# Nanobody replacements against a DUF2935 domain-containing protein

The target is a DUF2935 domain-containing protein from Neobacillus massiliamazoniensis.

Target sequence: MTPTFFNHMVNETEEAMRVFAALTSSQLPSPGPTIHQHLLWLQTAYGHAAGLTDEFDLVEKSWKNKSSEFEWYFQTFYIKAVGLAGYMRTQLAEFPALRRFNQEVNTILLLFMKFLSEVEELFAGKELQATFSQLILDHMYREECYYLTKLSQAAAGVPCPNCDPTKPRAGY

Starting nanobody, numbered sequentially along the chain: QVQLVESGGGLVQAGGSLRLSCAASGFTSPRRLTYWYRQAPGKEREWVAAIGWRIPLTEYADSVKGRFTISRDNAKNTVYLQMNSLKPEDTAVYYCYVRSRGSYWGQGTQVTVSA

Folding the sequences together gives this model.
């Protein structure tokens, strides 16, 4: 497991513990500001893309190039999120740049989830050489779906995603 | 200098079709996400469709799925939006938007769909 994947698991565990703590105290968990969701989950998305790049076999250069392009976009979006977080110290509400950023993130996540579905399908059909598993690909997909769900709850301009983060996509 | 030039807007009757173009110049990187957005009078700008440069994947807003198709011609550095089965609700200024290292907007092209 790479350090990037380990950091994902820690972040996911921390979010789950926060939700459980809220539920056991009879309090509903708050969604938090959208910028906090971005700072948390863009690192996770970057780690998913970087992990795919590392785990595609060397002969799968075309697929490595595609996942590497997602790495670059997620890193670029994370840097933007850090910049926007600086503005939040002086503005405690939504502003136009953040609304546009929320829509951009929604779009890149939908594209990445479609990419994960394509990889998953080809891997299940034994048409790709890689060291990841179908279980890991489904986990990545559901975490991106969770990110979109949190974003749609916190941002009025982001539609509720057409996915369920609690349901494994690998069927019987 | 980066430039985005939209074209292909106009007046069309409901049920008709239009093809919008976004010609890009001045980019030094192939890593570009290209989006179409639209803004109707009195409404906020909304996302319509997106396409990557090396990633051949596309996505669409629910309101246009099945009617609109985004595509690209890399030799011409141009992204297209084919709009079919147009409805009066599609009336808006359509904007090309590119995310690379920076972000860039075109000036927009008007699409008007009459009943």
């Amino acid at each position: 497991m790479t350090p990037t994947f380990f950091n994902h698991m820690v972040n996911e565990t921390e979010e789950a513990m926060r939700v459980f703590a809220a539920l056991t105290s009879s309090q509903l968990p708050s969604p938090g500001p959208t910028i906090h969701q971005h700072l948390l989950w863009l690192q996770t998305a970057y780690g998913h893309a970087a992990g795919l790049t590392d785990e595609f076999d060397l002969v799968e250069k075309s697929w490595k190039n595609k996942s590497s392009e997602f790495e670059w976009y997620f890193q670029t979006f994370y840097i933007k999120a850090v910049g926007l977080a600086g503005y939040m110290r002086t503005q405690l509400a939504e502003f136009p740049a953040l609304r546009r950023f929320n829509q951009e993130v929604n779009t890149i996540l939908l594209l990445f989830m479609k990419f994960l579905s394509e990889v998953e399908e080809l891997f299940a059909g034994k048409e790709l050489q890689a060291t990841f598993s179908q279980l890991i690909l489904d986990h990545m997909y559901r975490e991106e779906c969770y990110y979109l769900t949190k974003l749609s709850q916190a941002a009025a301009g982001v539609p509720c995603p057409n996915c369920d983060p609690t349901k494994p996509r690998a069927g019987y | 200098q980066v430039q985005l030039v939209e074209s292909g807007g106009g007046l069309v009757q409901a049920g008709g079709s239009l093809r919008l173009s976004c010609a890009a110049s001045g980019f030094t990187s192939p890593r570009r996400l290209t989006y179409w957005y639209r803004q109707a009078p009195g409404k906020e700008r909304e996302w319509v469709a997106a396409i990557g440069w090396r990633i051949p994947l596309t996505e669409y807003a629910d309101s246009v799925k099945g009617r609109f198709t985004i595509s690209r011609d890399n030799a011409k550095n141009t992204v297209y939006l084919q709009m079919n089965s147009l409805k009066p609700e599609d009336t808006a200024v359509y904007y090309c938007y590119v995310r690379s290292r920076g972000s860039y907007w075109g000036q927009g092209t008007q699409v008007t769909v009459s009943a």

Every structure and binding effect described here is a computed prediction, not a measurement.

## CDR1 and CDR2 along the target helices

With L33I+E59R, the binder is predicted to hold the target far less firmly than the starting design does. In the starting design, binder L33 packs against target Y73 and I108, while binder E59 lies against target L110, L111 and K114, forming a salt bridge with the lysine. The candidate has no reliable pose, so its contacts cannot be read. Putting a positive charge beside K114 is a plausible cause, and the starting design remains the running best.

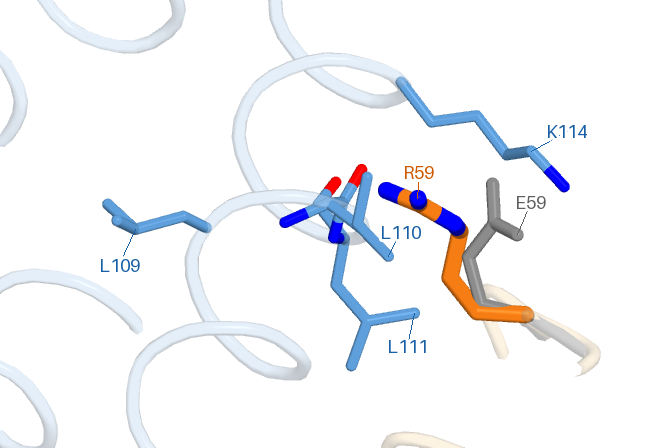
E59R near target L110, L111 and K114, with the candidate laid onto the earlier pose, the old side chain gray, the new one orange and target residues blue. In every panel, a dashed line is a polar contact in that particular model; the text follows the consensus of the predictions, so the two can differ.

R32Y+Y35S is classed as affinity-reducing in the prediction and is dropped. Binder position 32 keeps its hydrogen bond to target Y73, which runs through the backbone. Binder Y35 rests on target T107, whereas the small, polar serine makes no lasting contact. That loss may outweigh the new contacts from binder L33 to target Y73 and binder W47 to target Q103.

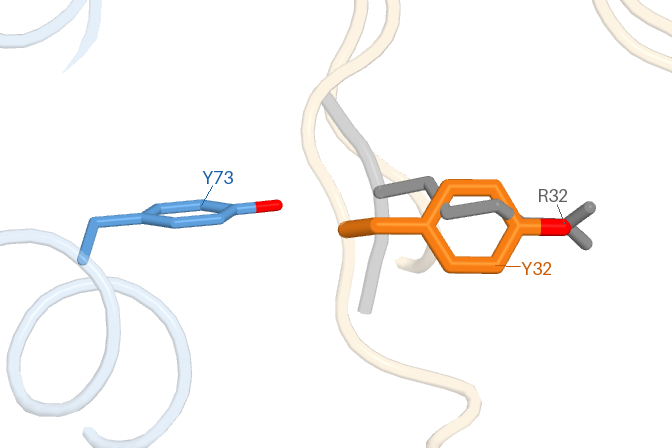
R32Y beside target Y73.

Checked computationally, L33I+T58V looks like an upgrade and becomes the running best. Binder I33 keeps the leucine's contact with target Y73 but not I108, and V58 preserves the backbone hydrogen bond to target K114. Binder R54 gains a salt bridge with target E69, which may help, though neither replacement can be credited alone. Since isoleucine is tolerated here, E59R is the likelier cause of the first candidate's result.

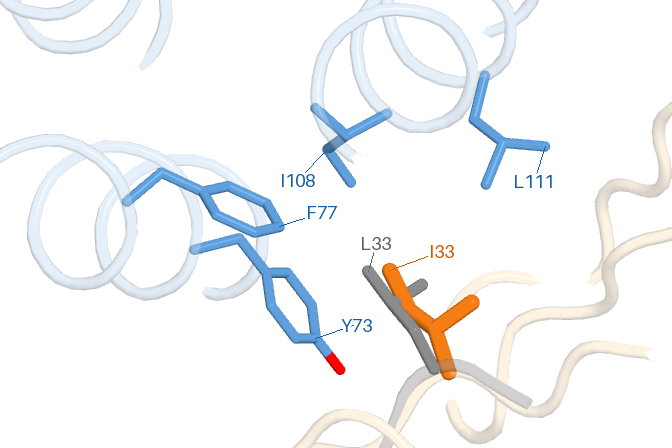
L33I among target Y73, F77, I108 and L111.

V58S appears to improve predicted binding and is carried forward. Serine keeps the same backbone hydrogen bond to target K114 as valine and threonine, and binder Y35 now also packs against target E104. A small polar residue may suit this part of the loop, but the contacts do not clearly explain the gain.

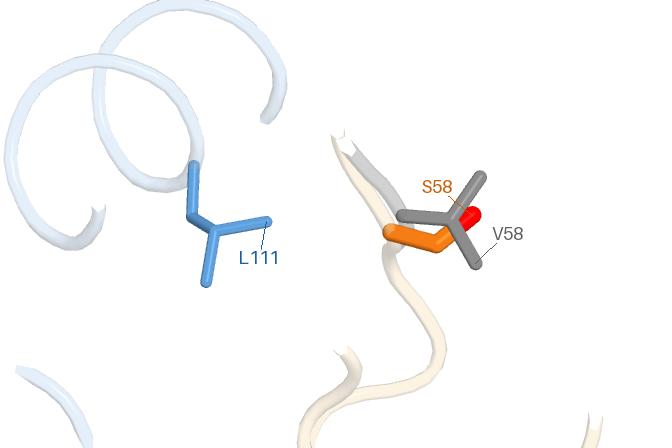
V58S near target L111.

With R54Y+E59L, the modelled binder holds the target much less firmly, so the running best stands. Binder Y54 still touches target E69, but a backbone hydrogen bond takes the place of the arginine's salt bridge. Binder L59 packs on target T107, L110 and L111 and gives up the salt bridge to K114. Binder R31 also loses its pairing with E69, and Y35 its contact with E104. Hydrophobic packing apparently cannot make up for so much lost charge pairing.

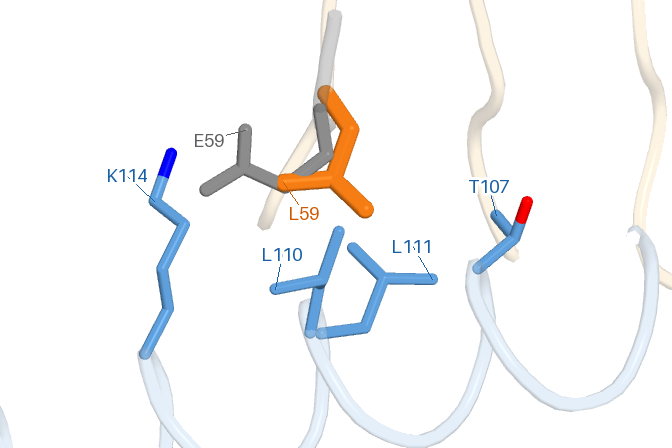
E59L among target T107, L110, L111 and K114.

## CDR3 at target W72

The prediction classes R101G as affinity-neutral, and it is not kept. Binder R101 lies against target W72, which glycine only grazes. Binder I33 picks up target L111, while the binder's R31 salt bridge to target E69 and W105 contact with target R100 disappear. Either these changes balance or the arginine contributes little.

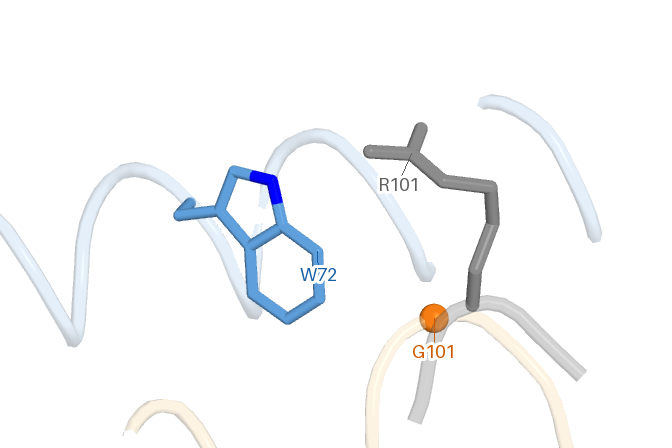
R101G beside target W72.

## The aromatic patch and its rim

G52L looks like an upgrade in the computation and joins the running best. Glycine makes no persistent contact, whereas binder L52 reaches target F70, Y73 and L111, probably filling unused space against these largely nonpolar side chains. Nearby, binder I33 gains target F77, I55 gains target K66 and L57 gains target F70. The improvement comes despite the loss of a salt bridge between binder E44 and target R99.

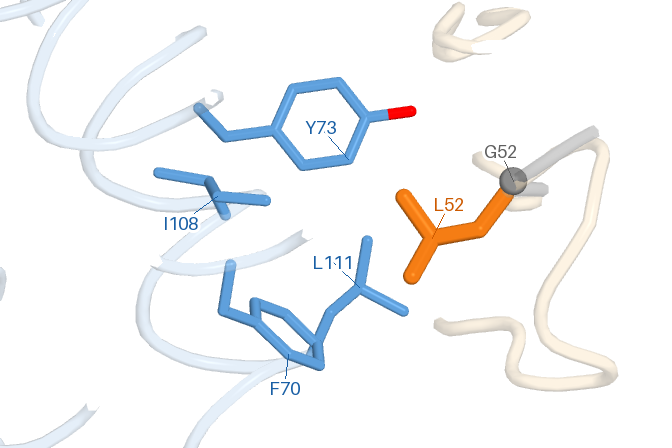
G52L against target F70, Y73, I108 and L111.

R31H+I33Y appears to impair predicted binding and is set aside. Binder R31 packs on target W72 and Y73; histidine keeps W72 and hydrogen-bonds to E69 but leaves Y73. Binder Y33 retains target Y73 and I108 but loses F77. Binder R99 also loses F77, and E59 stops packing on target K114. New contacts with target Q103 and E104 do not seem to compensate, and the tyrosine may be too bulky for its site.

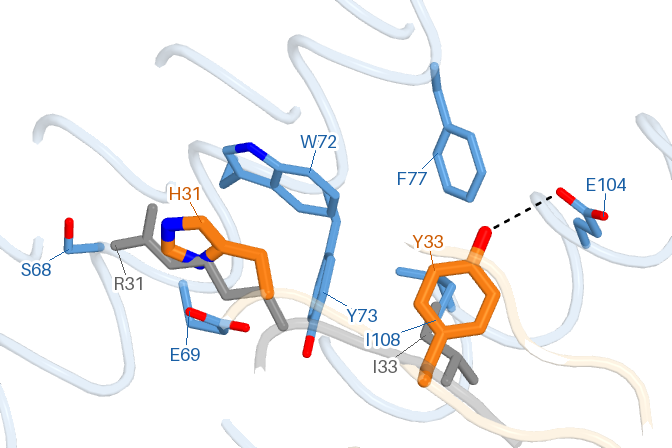
I33Y+R31H with target E69, W72, Y73, F77, E104 and I108.

With R31P, the binder is expected to hold the target about as firmly, leaving the running best unchanged. Proline gives up the arginine's contacts with target W72 and Y73, and packing thins at binder I33 and L57. However, binder R32 now packs on W72 and forms a salt bridge with target E69, while binder D62 hydrogen-bonds to target N162. The neighbouring arginine may be standing in for the one removed.

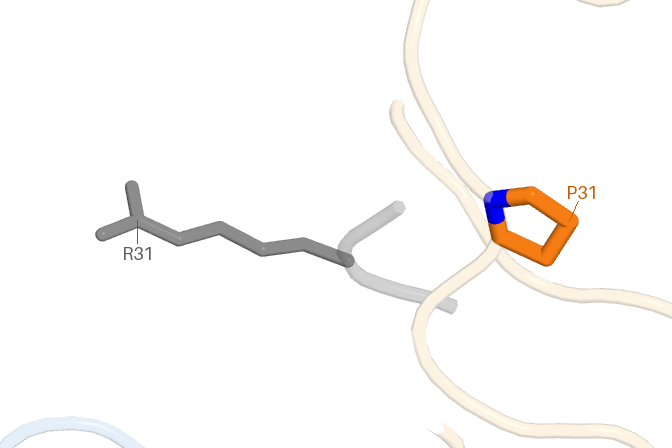
R31P, with the old binder laid onto the new pose and no target residue close enough to draw.

Y35L+I55T falls in the affinity-neutral class by prediction and is not adopted. Binder Y35 packs on target E104 and T107, whereas leucine only brushes Q103 and T107. Binder T55 keeps the isoleucine's contact with target K66 and trades F70 for a hydrogen bond to E69. Binder Y37 and W47 gain target Q103, perhaps offsetting the losses. The Y35 ring therefore seems replaceable in this combination.

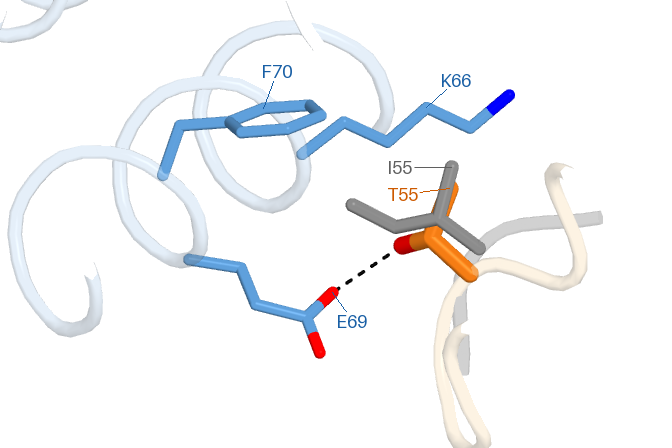
I55T near target K66, E69 and F70.

Evaluated computationally, I55L+L57T looks like a downgrade and is dropped. Binder L55 keeps target K66 and F70 and adds E69. Binder L57 packs against target F70 and F115, but the shorter, more polar threonine touches only L111. Binder E59 also loses its salt bridge to target K114, and I33 its contact with target I108. Leaving the two phenylalanines and breaking the charge pair are plausible costs, though neither is isolated.

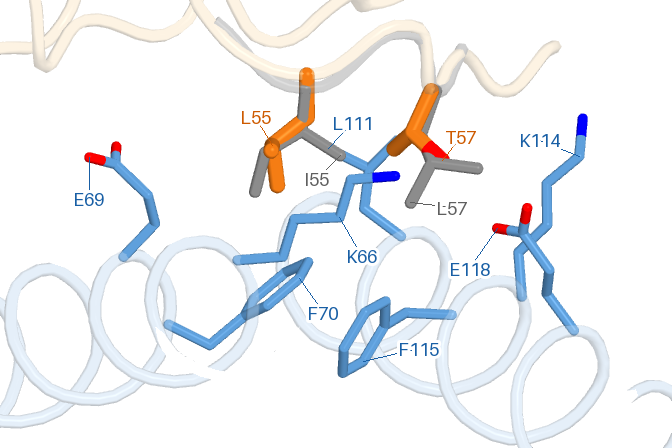
I55L+L57T with target K66, E69, F70, L111, K114 and F115.

## Around target T107, Y73 and E69

A50T appears to have no real effect on predicted binding and is not retained. Binder A50 hardly reaches target T107, and the larger threonine packs against it. Binder E59 meanwhile loses packing on target L111 and K114, so one small gain may cancel a nearby loss.

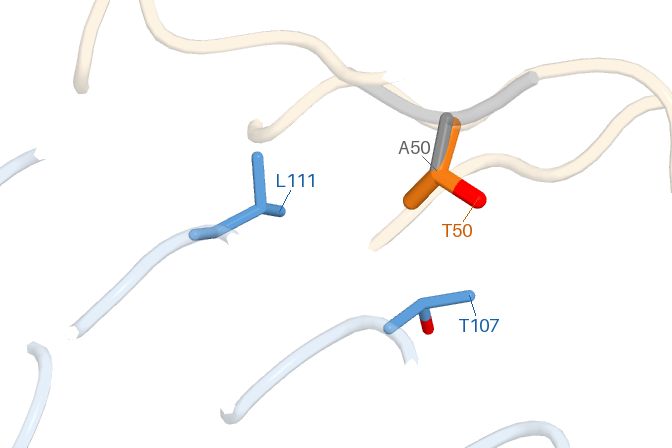
A50T beside target T107 and L111.

With I33L, the modelled binder holds the target about as firmly, and isoleucine stays. Restoring leucine keeps target Y73 and I108 and exchanges F77 for L111, while binder W47 gains target Q103. Either branched hydrophobic residue seems to fit, which suggests that L33I may have contributed little to the earlier gain with T58V.

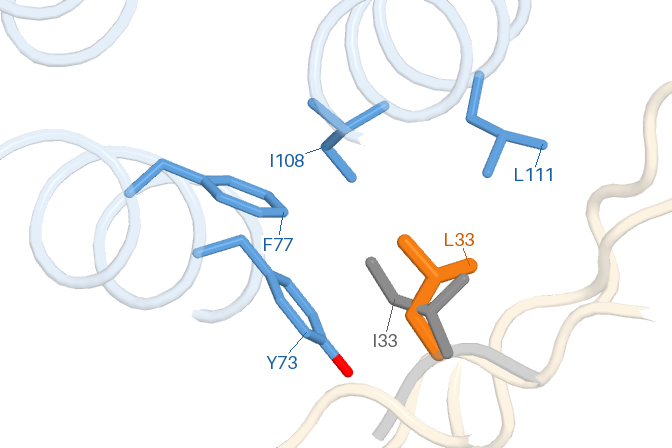
I33L among target Y73, F77, I108 and L111.

R32F is predicted to be affinity-neutral and is left out. The backbone hydrogen bond to target Y73 survives, as it does with tyrosine. Because an aromatic ring is tolerated here, Y35S is the likelier liability in the earlier R32Y+Y35S candidate, although that was built on a different design.

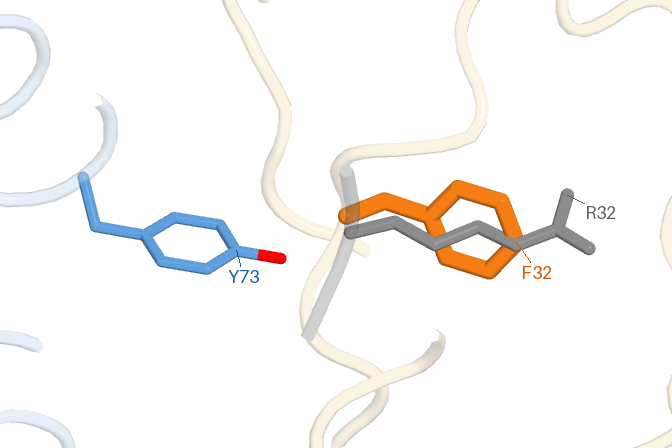
R32F beside target Y73.

In the computation, L52Y+R99L looks like a large downgrade and is discarded. Binder Y52 keeps target Y73 but moves from F70 and L111 to T107 and I108. Binder L99 packs on target T76, F77 and K80, removing the arginine's like-charge encounter with K80 but also its salt bridge to E104. The pose shifts, and the binder's R32 hydrogen bond to Y73 is lost along with packing at I33 and Y35. An oversized ring at 52, the missing salt bridge, or both could be responsible.

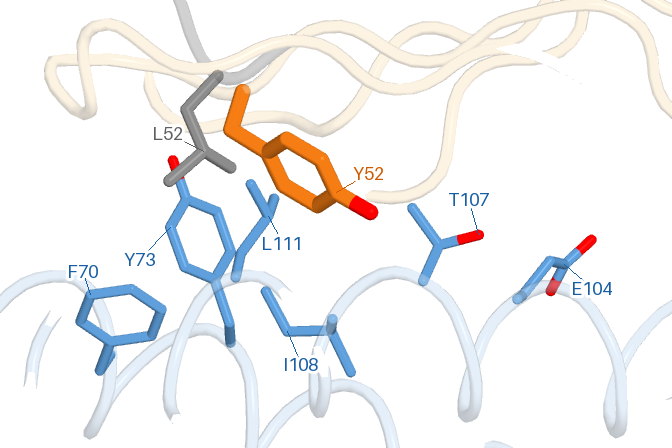
L52Y among target F70, Y73, E104, T107, I108 and L111.

R54N appears to leave predicted binding about the same, so arginine stays. Binder N54 still packs on target E69 and replaces the salt bridge with a hydrogen bond. A neutral polar partner seems sufficient, which points toward E59L in the R54Y+E59L result without clearing the tyrosine.

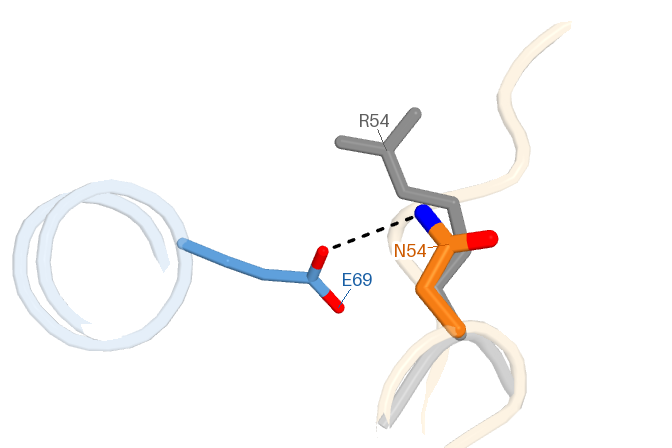
R54N beside target E69.

## The whole interface

The best design overall carries L33I+G52L+T58S. It has a confidently modelled interface and is predicted to bind far better than the starting design.

Final sequence: QVQLVESGGGLVQAGGSLRLSCAASGFTSPRRITYWYRQAPGKEREWVAAILWRIPLSEYADSVKGRFTISRDNAKNTVYLQMNSLKPEDTAVYYCYVRSRGSYWGQGTQVTVSA

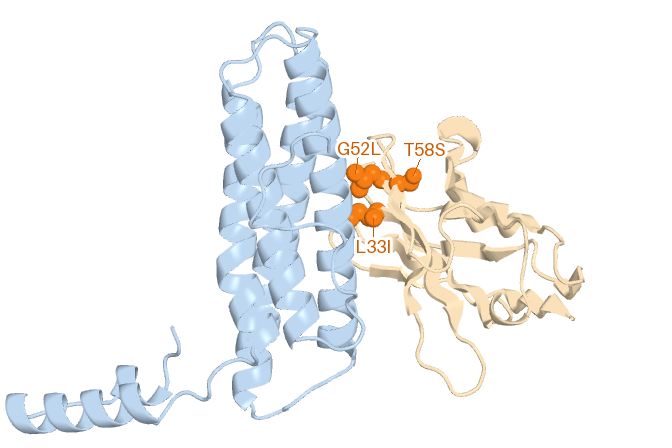
The final complex, with the target pale blue, the binder pale orange and the side chains that differ from the start as orange spheres.

The predictions favor medium-sized hydrophobic side chains against the target's aromatic and aliphatic patch. Leucine at binder 52 covers target F70, Y73 and L111 and improves the prediction on its own. Isoleucine or leucine at binder 33 meets target Y73 and I108, and binder L57 covers target F70 and F115. Binder Y35 and W47 extend the packing across target T107.

Around that patch, the predictions favor keeping binder E59 paired with target K114, and binder R99 with target E104, where binder Y97 adds a hydrogen bond. Arginine or asparagine at binder 54 suits target E69. Binder positions 32 and 58 hydrogen-bond through the backbone, with serine the preferred residue tried at 58. Binder positions 31, 32, 50 and 101 each tolerate a single replacement.

The predictions argue against a positive or nonpolar residue at binder 59, tyrosine at 33 or 52, serine at 35, threonine at 57 and leucine at 99. Each of these was tried only alongside another replacement, so the individual warnings remain inferences.